Side-chain substitutions in a nanobody modelled against Entamoeba profilin

The target was profilin, a small actin-binding protein, from Entamoeba. The site spanned two of its helices and the loops beside them.

Target sequence: MTWQEYVDVELIGSGYCKSAVIIGMDGTENAVSLHCHLEKNEIANLISLFGDSKKRQTGMKIKLKGTGCIIQYGGDRTITAMSEKEDEGFVIVKTKQVIIVATYGDYMKEEQCLLVVEKLADYLIQKGF

Starting nanobody sequence: QWQLVESGGGLVQAGGSLRLSCTASGFTFSDATMGWYRQTAGNEREWVAFINPEGNTNYADSVEGRFTISRDNAKNTVYLQMNSLKPEDTAVYYCAAYLFEEDSPLITHYWGQGTPVTVSS

Modelled complex:
């Protein structure tokens, strides 16, 4: 399965992710759905957040998809955030080699989106990624 | 044993309409996210639309506003209404089912055999 197939089939095809991107730890977008493109500085900031727990505390601001967001949970491998307009949520999960970012909104719930993304992350870790 | 059977494909003029159907058996249809994918020769399958168990829908940008996905849980059937068809919509269309199961090693997918759609200019 290619990186783009992980995005399109495993994330989008679940029905609980609105858009998604998979980012390499080198800062490249390995695969992206429509409406989930991240700017280079946003990618660099995400990578740095996982390296420093002080930067990912609840209530801290980050920029995603050009939009200001508030971190709601900042764990060692998992960050969740909500846009300041509260119209789009973000689930961000790190593996050894990639960061998976998925969005949810409208009728999609954070819990279901998070389970889908974490399940893919577990699979990728088992595969050595 | 599960099965997905697509129907409704064929030849249509640009600007025309088709309605695809996919009837499922062998799994709990109401718990599945149902989706449509399409594939042109020499390319990977691309996602078109999904409808989850709660009835929420999403569409690829290339089809949004023209295609409508719906489901009838009593008939175990998902539909894709395709309006304002373009030659670029020519593809083999695949029905797919996603079952979100906690103890599955990965996401469960069932795939149909595909139904060809040709949109002539």
């Amino acid at each position: 399965m290619t990186w783009q197939e992980y995005v399109d089939v495993e994330l989008i095809g679940s029905g609980y992710c609105k858009s998604a991107v998979i980012i390499g730890m080198d800062g490249t977008e390995n695969a992206v759905s429509l409406h989930c493109h991240l700017e280079k500085n946003e990618i660099a900031n995400l990578i740095s957040l996982f390296g420093d727990s002080k930067k990912r505390q609840t209530g801290m601001k980050i920029k995603l998809k050009g939009t200001g967001c508030i971190i709601q949970y900042g764990g060692d491998r998992t960050i969740t955030a909500m846009s300041e307009k509260e119209d789009e949520g973000f689930v961000i999960v790190k593996t050894k080699q990639v960061i998976i970012v998925a969005t949810y909104g409208d009728y999609m719930k954070e819990e279901q989106c998070l389970l889908v993304v974490e399940k893919l992350a577990d699979y990728l870790i088992q595969k050595g990624f | 044993q599960w099965q997905l059977v697509e129907s409704g494909g064929g030849l249509v003029q640009a600007g025309g309409s088709l309605r695809l159907s996919c009837t499922a058996s062998g799994f709990t249809f109401s718990d599945a996210t149902m989706g449509w994918y399409r594939q042109t020769a020499g390319n990977e399958r691309e996602w078109v639309a999904f409808i989850n168990p709660e009835g929420n829908t999403n569409y690829a940008d290339s089809v949004e506003g023209r295609f409508t996905i719906s489901r009838d849980n009593a008939k175990n059937t998902v539909y894709l209404q395709m309006n304002s068809l373009k030659p670029e919509d020519t593809a083999v269309y695949y029905c797919a089912a996603y079952l979100f199961e906690e103890d599955s090693p990965l996401i469960t997918h069932y795939w149909g055999q595909g139904t060809p759609v040709t949109v002539s200019s």

Every structure and outcome described here came from computation, and none from experiment. Residues are numbered sequentially along each chain, without an antibody numbering scheme.

In the starting model, the nanobody's CDR3 lay across both helices, reaching from profilin's Val9 and Glu10 to its Lys119 and Tyr123. CDR2 met the loops carrying profilin's Gly15, Tyr16 and Tyr107. Each variant was made from the best design so far and compared with it.

The first substitution, N56G, removed a CDR2 side chain that rested against profilin's Tyr107. The variant ranked higher and was carried forward. Gly56 hardly reached that tyrosine, but the binder's Asn52 gained a hydrogen bond to its backbone. Glycine may have let the two loops settle together, although hydrogen bonds were lost elsewhere.

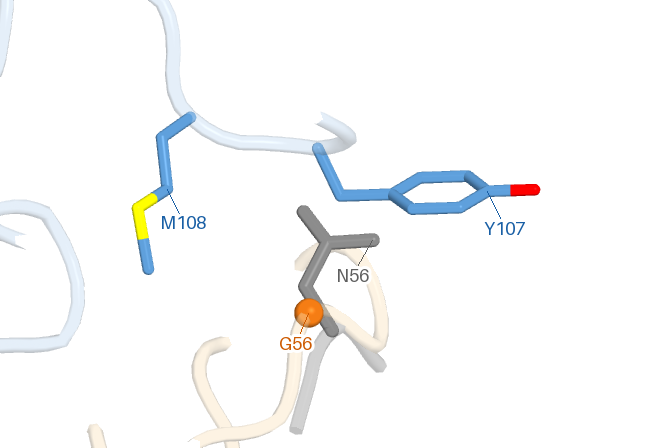
N56G beside profilin's Tyr107 and Met108, with the old side chain in gray, the new in orange and target residues in blue. Here and below, any dashes link polar atoms that lie close in one sampled model; the text counts only contacts that most of the models share.

Y98I/F100L changed two aromatic residues in CDR3. Tyr98 had touched profilin's Val9, Gly13 and Ser14, and Phe100 its Leu115, Val116 and Lys119. The ranking stayed about level, and the pair was not kept. Ile98 made little contact, while Leu100 met profilin's Tyr16 and Val116, so new packing may have offset what was lost.

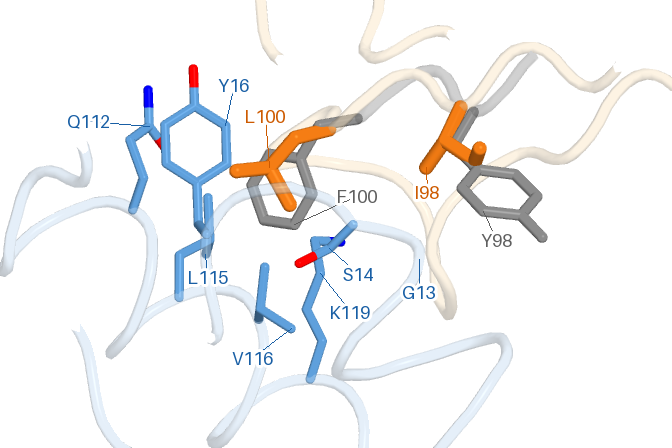
Y98I/F100L near profilin's Gly13, Ser14, Tyr16 and Val116.

N52Q/G56F lengthened Asn52, which hydrogen-bonded to the backbone of profilin's Gly15 and Tyr107, and put a ring at Gly56, just beside that tyrosine. By the model, this variant was far less likely to bind. It could not be placed reliably on the target, so crowding and disrupted hydrogen bonds were only possible explanations.

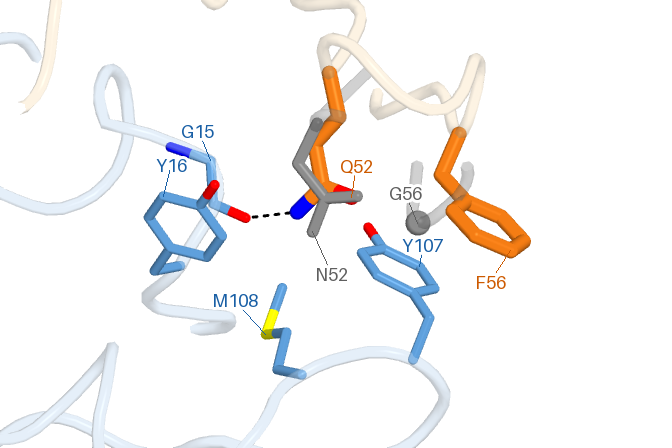
N52Q/G56F with profilin's Gly15, Tyr16, Tyr107 and Met108.

E101A trimmed a CDR3 glutamate whose backbone hydrogen-bonded to profilin's Lys119. It ranked about the same and was set aside. Ala101 only grazed the lysine, which suggested that neither the acidic side chain nor that bond was essential.

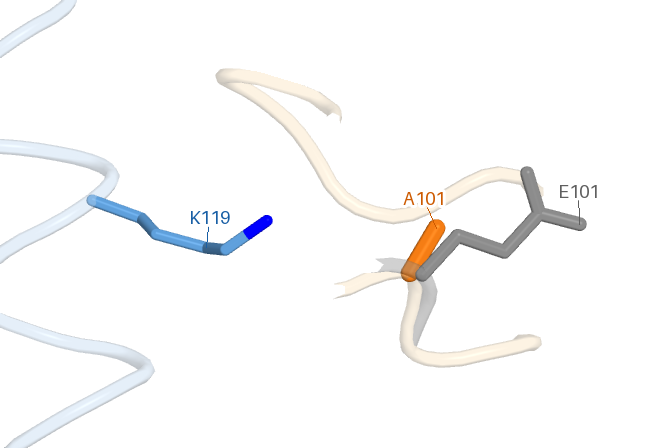
E101A beside profilin's Lys119.

G56M placed a long, flexible side chain on the glycine that skirted profilin's Tyr107. The design ranked far lower, and the model found no convincing arrangement for the complex. Because this substitution came alone, it pointed to a lack of room at position 56, or a need for glycine's backbone freedom.

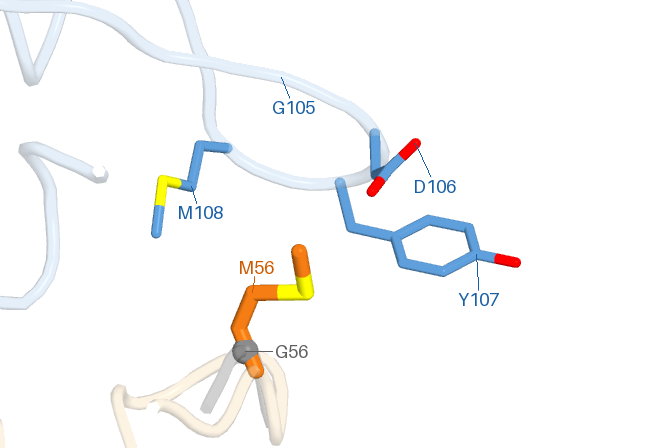
G56M by the profilin loop from Gly105 to Met108.

Y98I/F100I returned to Tyr98, over profilin's Val9, Gly13 and Ser14, and Phe100, over its Leu115, Val116 and Lys119. This variant ranked far higher and became the best design so far. Ile98 again made little contact, but Ile100 reached profilin's Tyr16 while keeping Leu115 and Val116, and the binder's Glu54 gained a salt bridge to profilin's Lys109. Only position 100 distinguished this from Y98I/F100L, so isoleucine, which branches closer to the backbone, probably fitted the hydrophobic patch better than leucine. The separate effect of Y98I remained unknown.

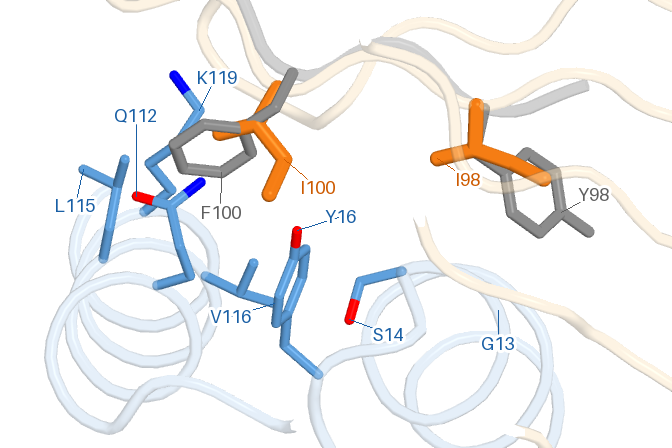
Y98I/F100I near profilin's Ser14, Tyr16, Leu115 and Val116.

In E54W/I100M, tryptophan replaced the glutamate bonded to profilin's Tyr16 and Lys109, and methionine replaced the isoleucine on its Tyr16, Leu115 and Val116. The model judged binding far less likely. Met100 kept the same partners, whereas Trp54 lay against profilin's Met108, Lys109 and Gln112 without the hydrogen bond or salt bridge. Their loss was a plausible cause, though methionine's shape could also have mattered.

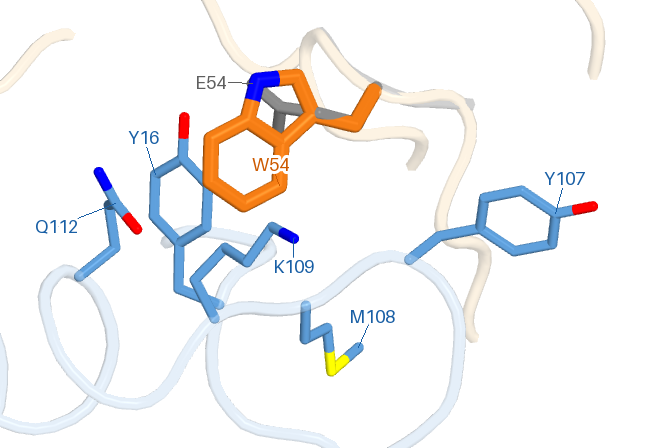
E54W among profilin's Tyr16, Met108, Lys109 and Gln112.

E54D/P105L shortened the same glutamate and replaced a CDR3 proline that lightly brushed profilin's Lys119 and Tyr123. With little change in rank, neither substitution was retained. Asp54 kept the hydrogen bond to profilin's Tyr16 but lost the salt bridge, while Leu105 leaned on its Asp122 and Tyr123. A loss and a gain may have cancelled.

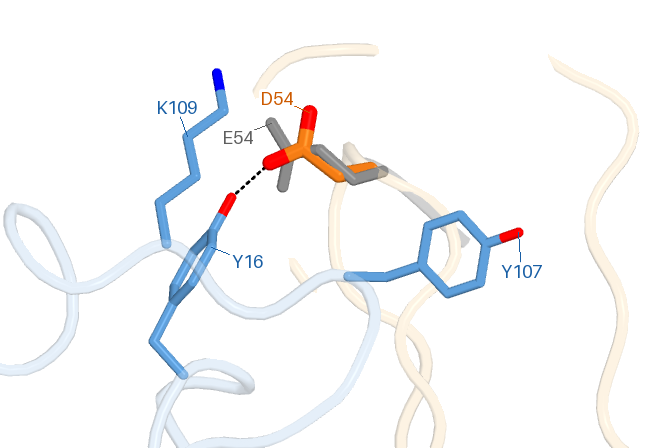
E54D near profilin's Tyr16, Tyr107 and Lys109.

E54L/S104E removed the charge facing profilin's Lys109 and added one at Ser104, whose backbone bonded to profilin's Lys119. The pair ranked lower. Glu104 preserved that backbone bond, while Leu54 touched profilin's Tyr107 and Lys109 with a side chain unable to form polar bonds, making it the likelier cause.

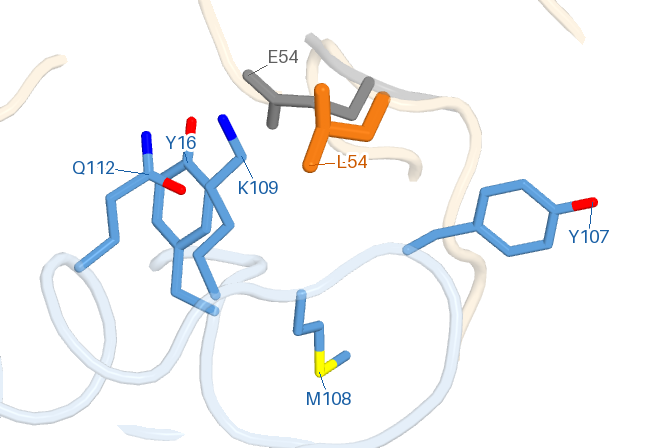
E54L near profilin's Tyr16, Tyr107 and Lys109.

G56Y/E101W put large rings at Gly56, on the fringe of profilin's Asp106 and Tyr107, and at Glu101, the backbone partner of its Lys119. Predicted binding became much less likely. Tyr56 contacted profilin's Lys18, Tyr107 and Met108, and Trp101 its Gln112, but the binder's Glu54 lost its salt bridge and Thr57 its backbone bond to Lys18. Bulk at position 56 may have displaced CDR2, consistent with G56M.

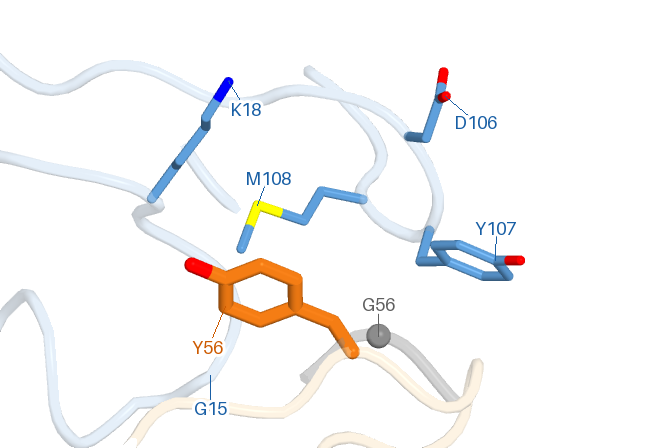
G56Y among profilin's Lys18, Asp106, Tyr107 and Met108.

I100L/I107L exchanged two isoleucines for their isomer. Ile100 had sat on profilin's Tyr16, Leu115 and Val116, and Ile107 on its Glu10 and Ser14. The variant ranked about even and was not adopted. Leu107 kept the same contacts, while Leu100 gave up profilin's Tyr16 and Val116 for Lys119. A level result for a pair could conceal opposing effects.

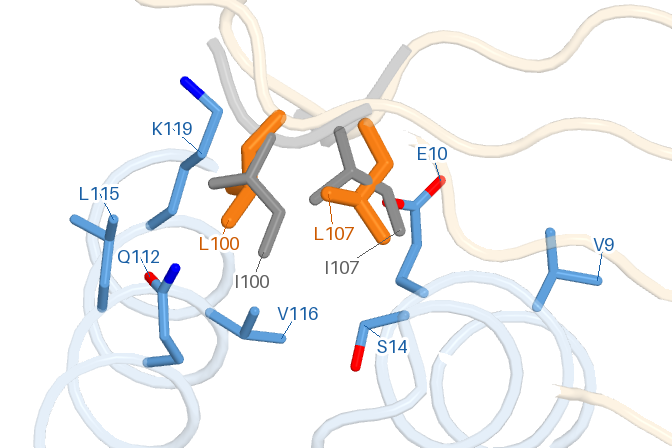
I100L/I107L near profilin's Glu10, Ser14, Leu115 and Lys119.

I107Y enlarged the binder residue lying against profilin's Glu10 and Ser14. It was less likely to bind, by the model. The backbone bond to Glu10 survived, but the ring lay on profilin's Val116 and Lys119 instead, and the binder's Glu54 lost its salt bridge. The ring was perhaps too large for the original spot and shifted the interface.

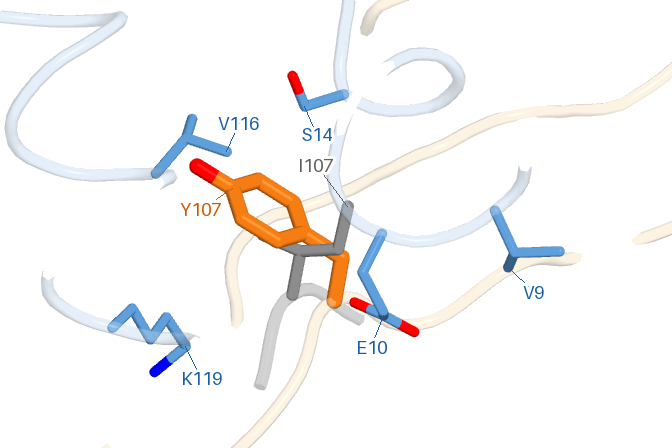
I107Y with profilin's Glu10, Ser14, Val116 and Lys119.

P53V replaced the CDR2 proline resting on profilin's Tyr16. The ranking fell steeply. Val53 scarcely reached the tyrosine, and losing proline's rigid ring may also have loosened the turn that positioned the binder's Asn52 and Glu54.

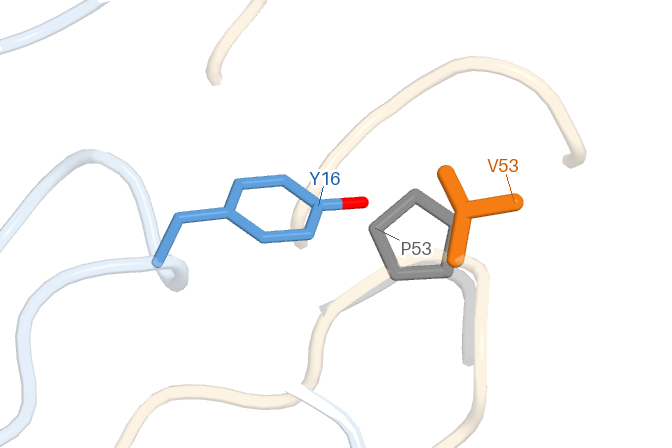
P53V beside profilin's Tyr16.

E102G/H109Y altered Glu102, in faint contact with profilin's Lys119, and His109, which touched profilin's Val9 and hydrogen-bonded to its backbone. The model rated this variant more likely to bind, and both substitutions were kept. The new residues made the same contacts as the old, which left the gain unexplained and attributable to neither alone.

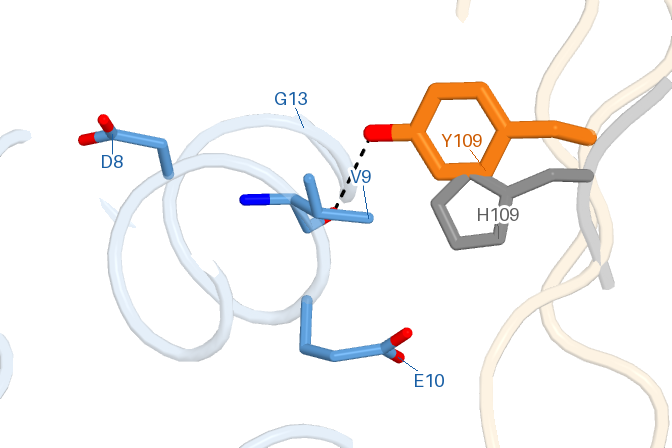
H109Y near profilin's Asp8, Val9, Glu10 and Gly13.

E54F changed only the glutamate that bonded to profilin's Tyr16 and Lys109 and by now also touched its Tyr107. It ranked lower. Phe54 kept all these neighbours but lost the hydrogen bond and salt bridge, the clearest sign that packing could not replace polar bonding here.

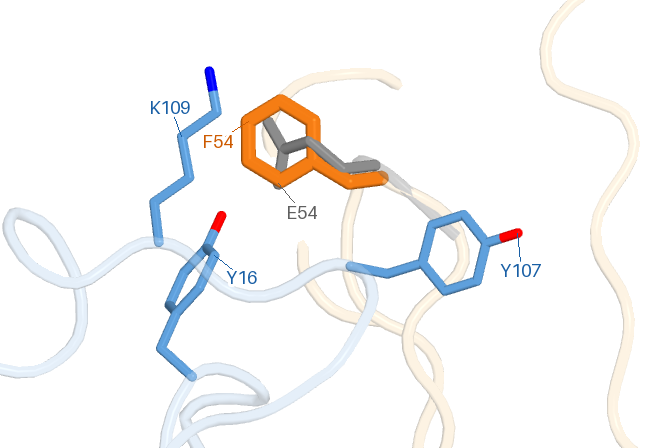
E54F near profilin's Tyr16, Tyr107 and Lys109.

I107L, this time alone, replaced the isoleucine against profilin's Glu10 and Ser14. The variant ranked higher and was kept. Leu107 had the same partners and the same backbone bond to Glu10, so the contacts gave no reason, though its branching may have fitted more closely. I100L might have masked this benefit earlier, but the surrounding design had also changed.

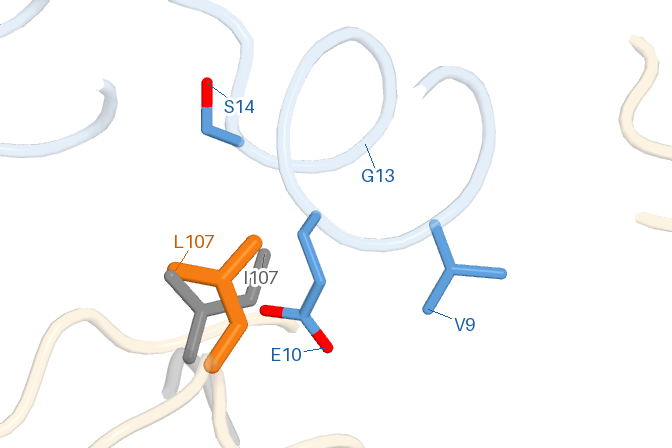
I107L near profilin's Val9, Glu10, Gly13 and Ser14.

That variant was the best overall, carrying N56G/Y98I/F100I/E102G/I107L/H109Y. It ranked far higher than the start, and its interface was predicted with confidence.

Final nanobody sequence: QWQLVESGGGLVQAGGSLRLSCTASGFTFSDATMGWYRQTAGNEREWVAFINPEGGTNYADSVEGRFTISRDNAKNTVYLQMNSLKPEDTAVYYCAAILIEGDSPLLTYYWGQGTPVTVSS

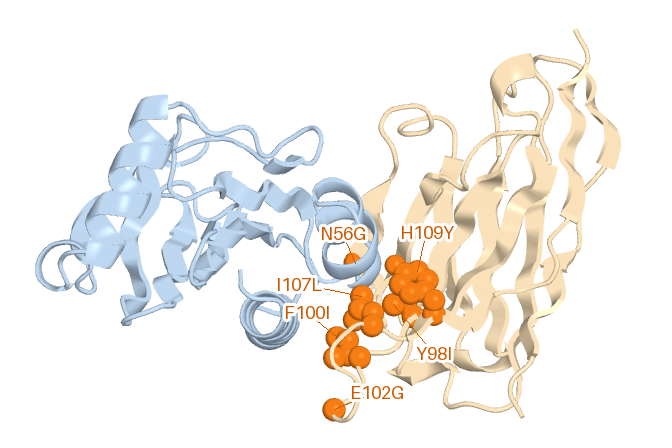
The final complex, with profilin in pale blue, the nanobody in pale orange and side chains that differ from the start as orange spheres.

Taken together, the predictions favored a compact, polar CDR2: Asn52 bonding to profilin's backbone, Pro53 against its Tyr16, an acid at position 54, with glutamate reaching both its Tyr16 and Lys109, and glycine at position 56. In CDR3 they favored medium-sized aliphatic side chains, with Ile100 on profilin's Tyr16, Leu115 and Val116, and Leu107 against its Glu10 and Ser14. The binder's Tyr109 covered profilin's Val9, and the CDR3 backbone held its Lys119. The binder's Thr33, Trp47 and Phe50 supplied further contacts around profilin's Ile12 and Ser14, but were never varied. The changes to avoid, by the model, were bulk at position 56, loss of the proline at 53, a hydrophobic residue at 54 and a large ring at 107.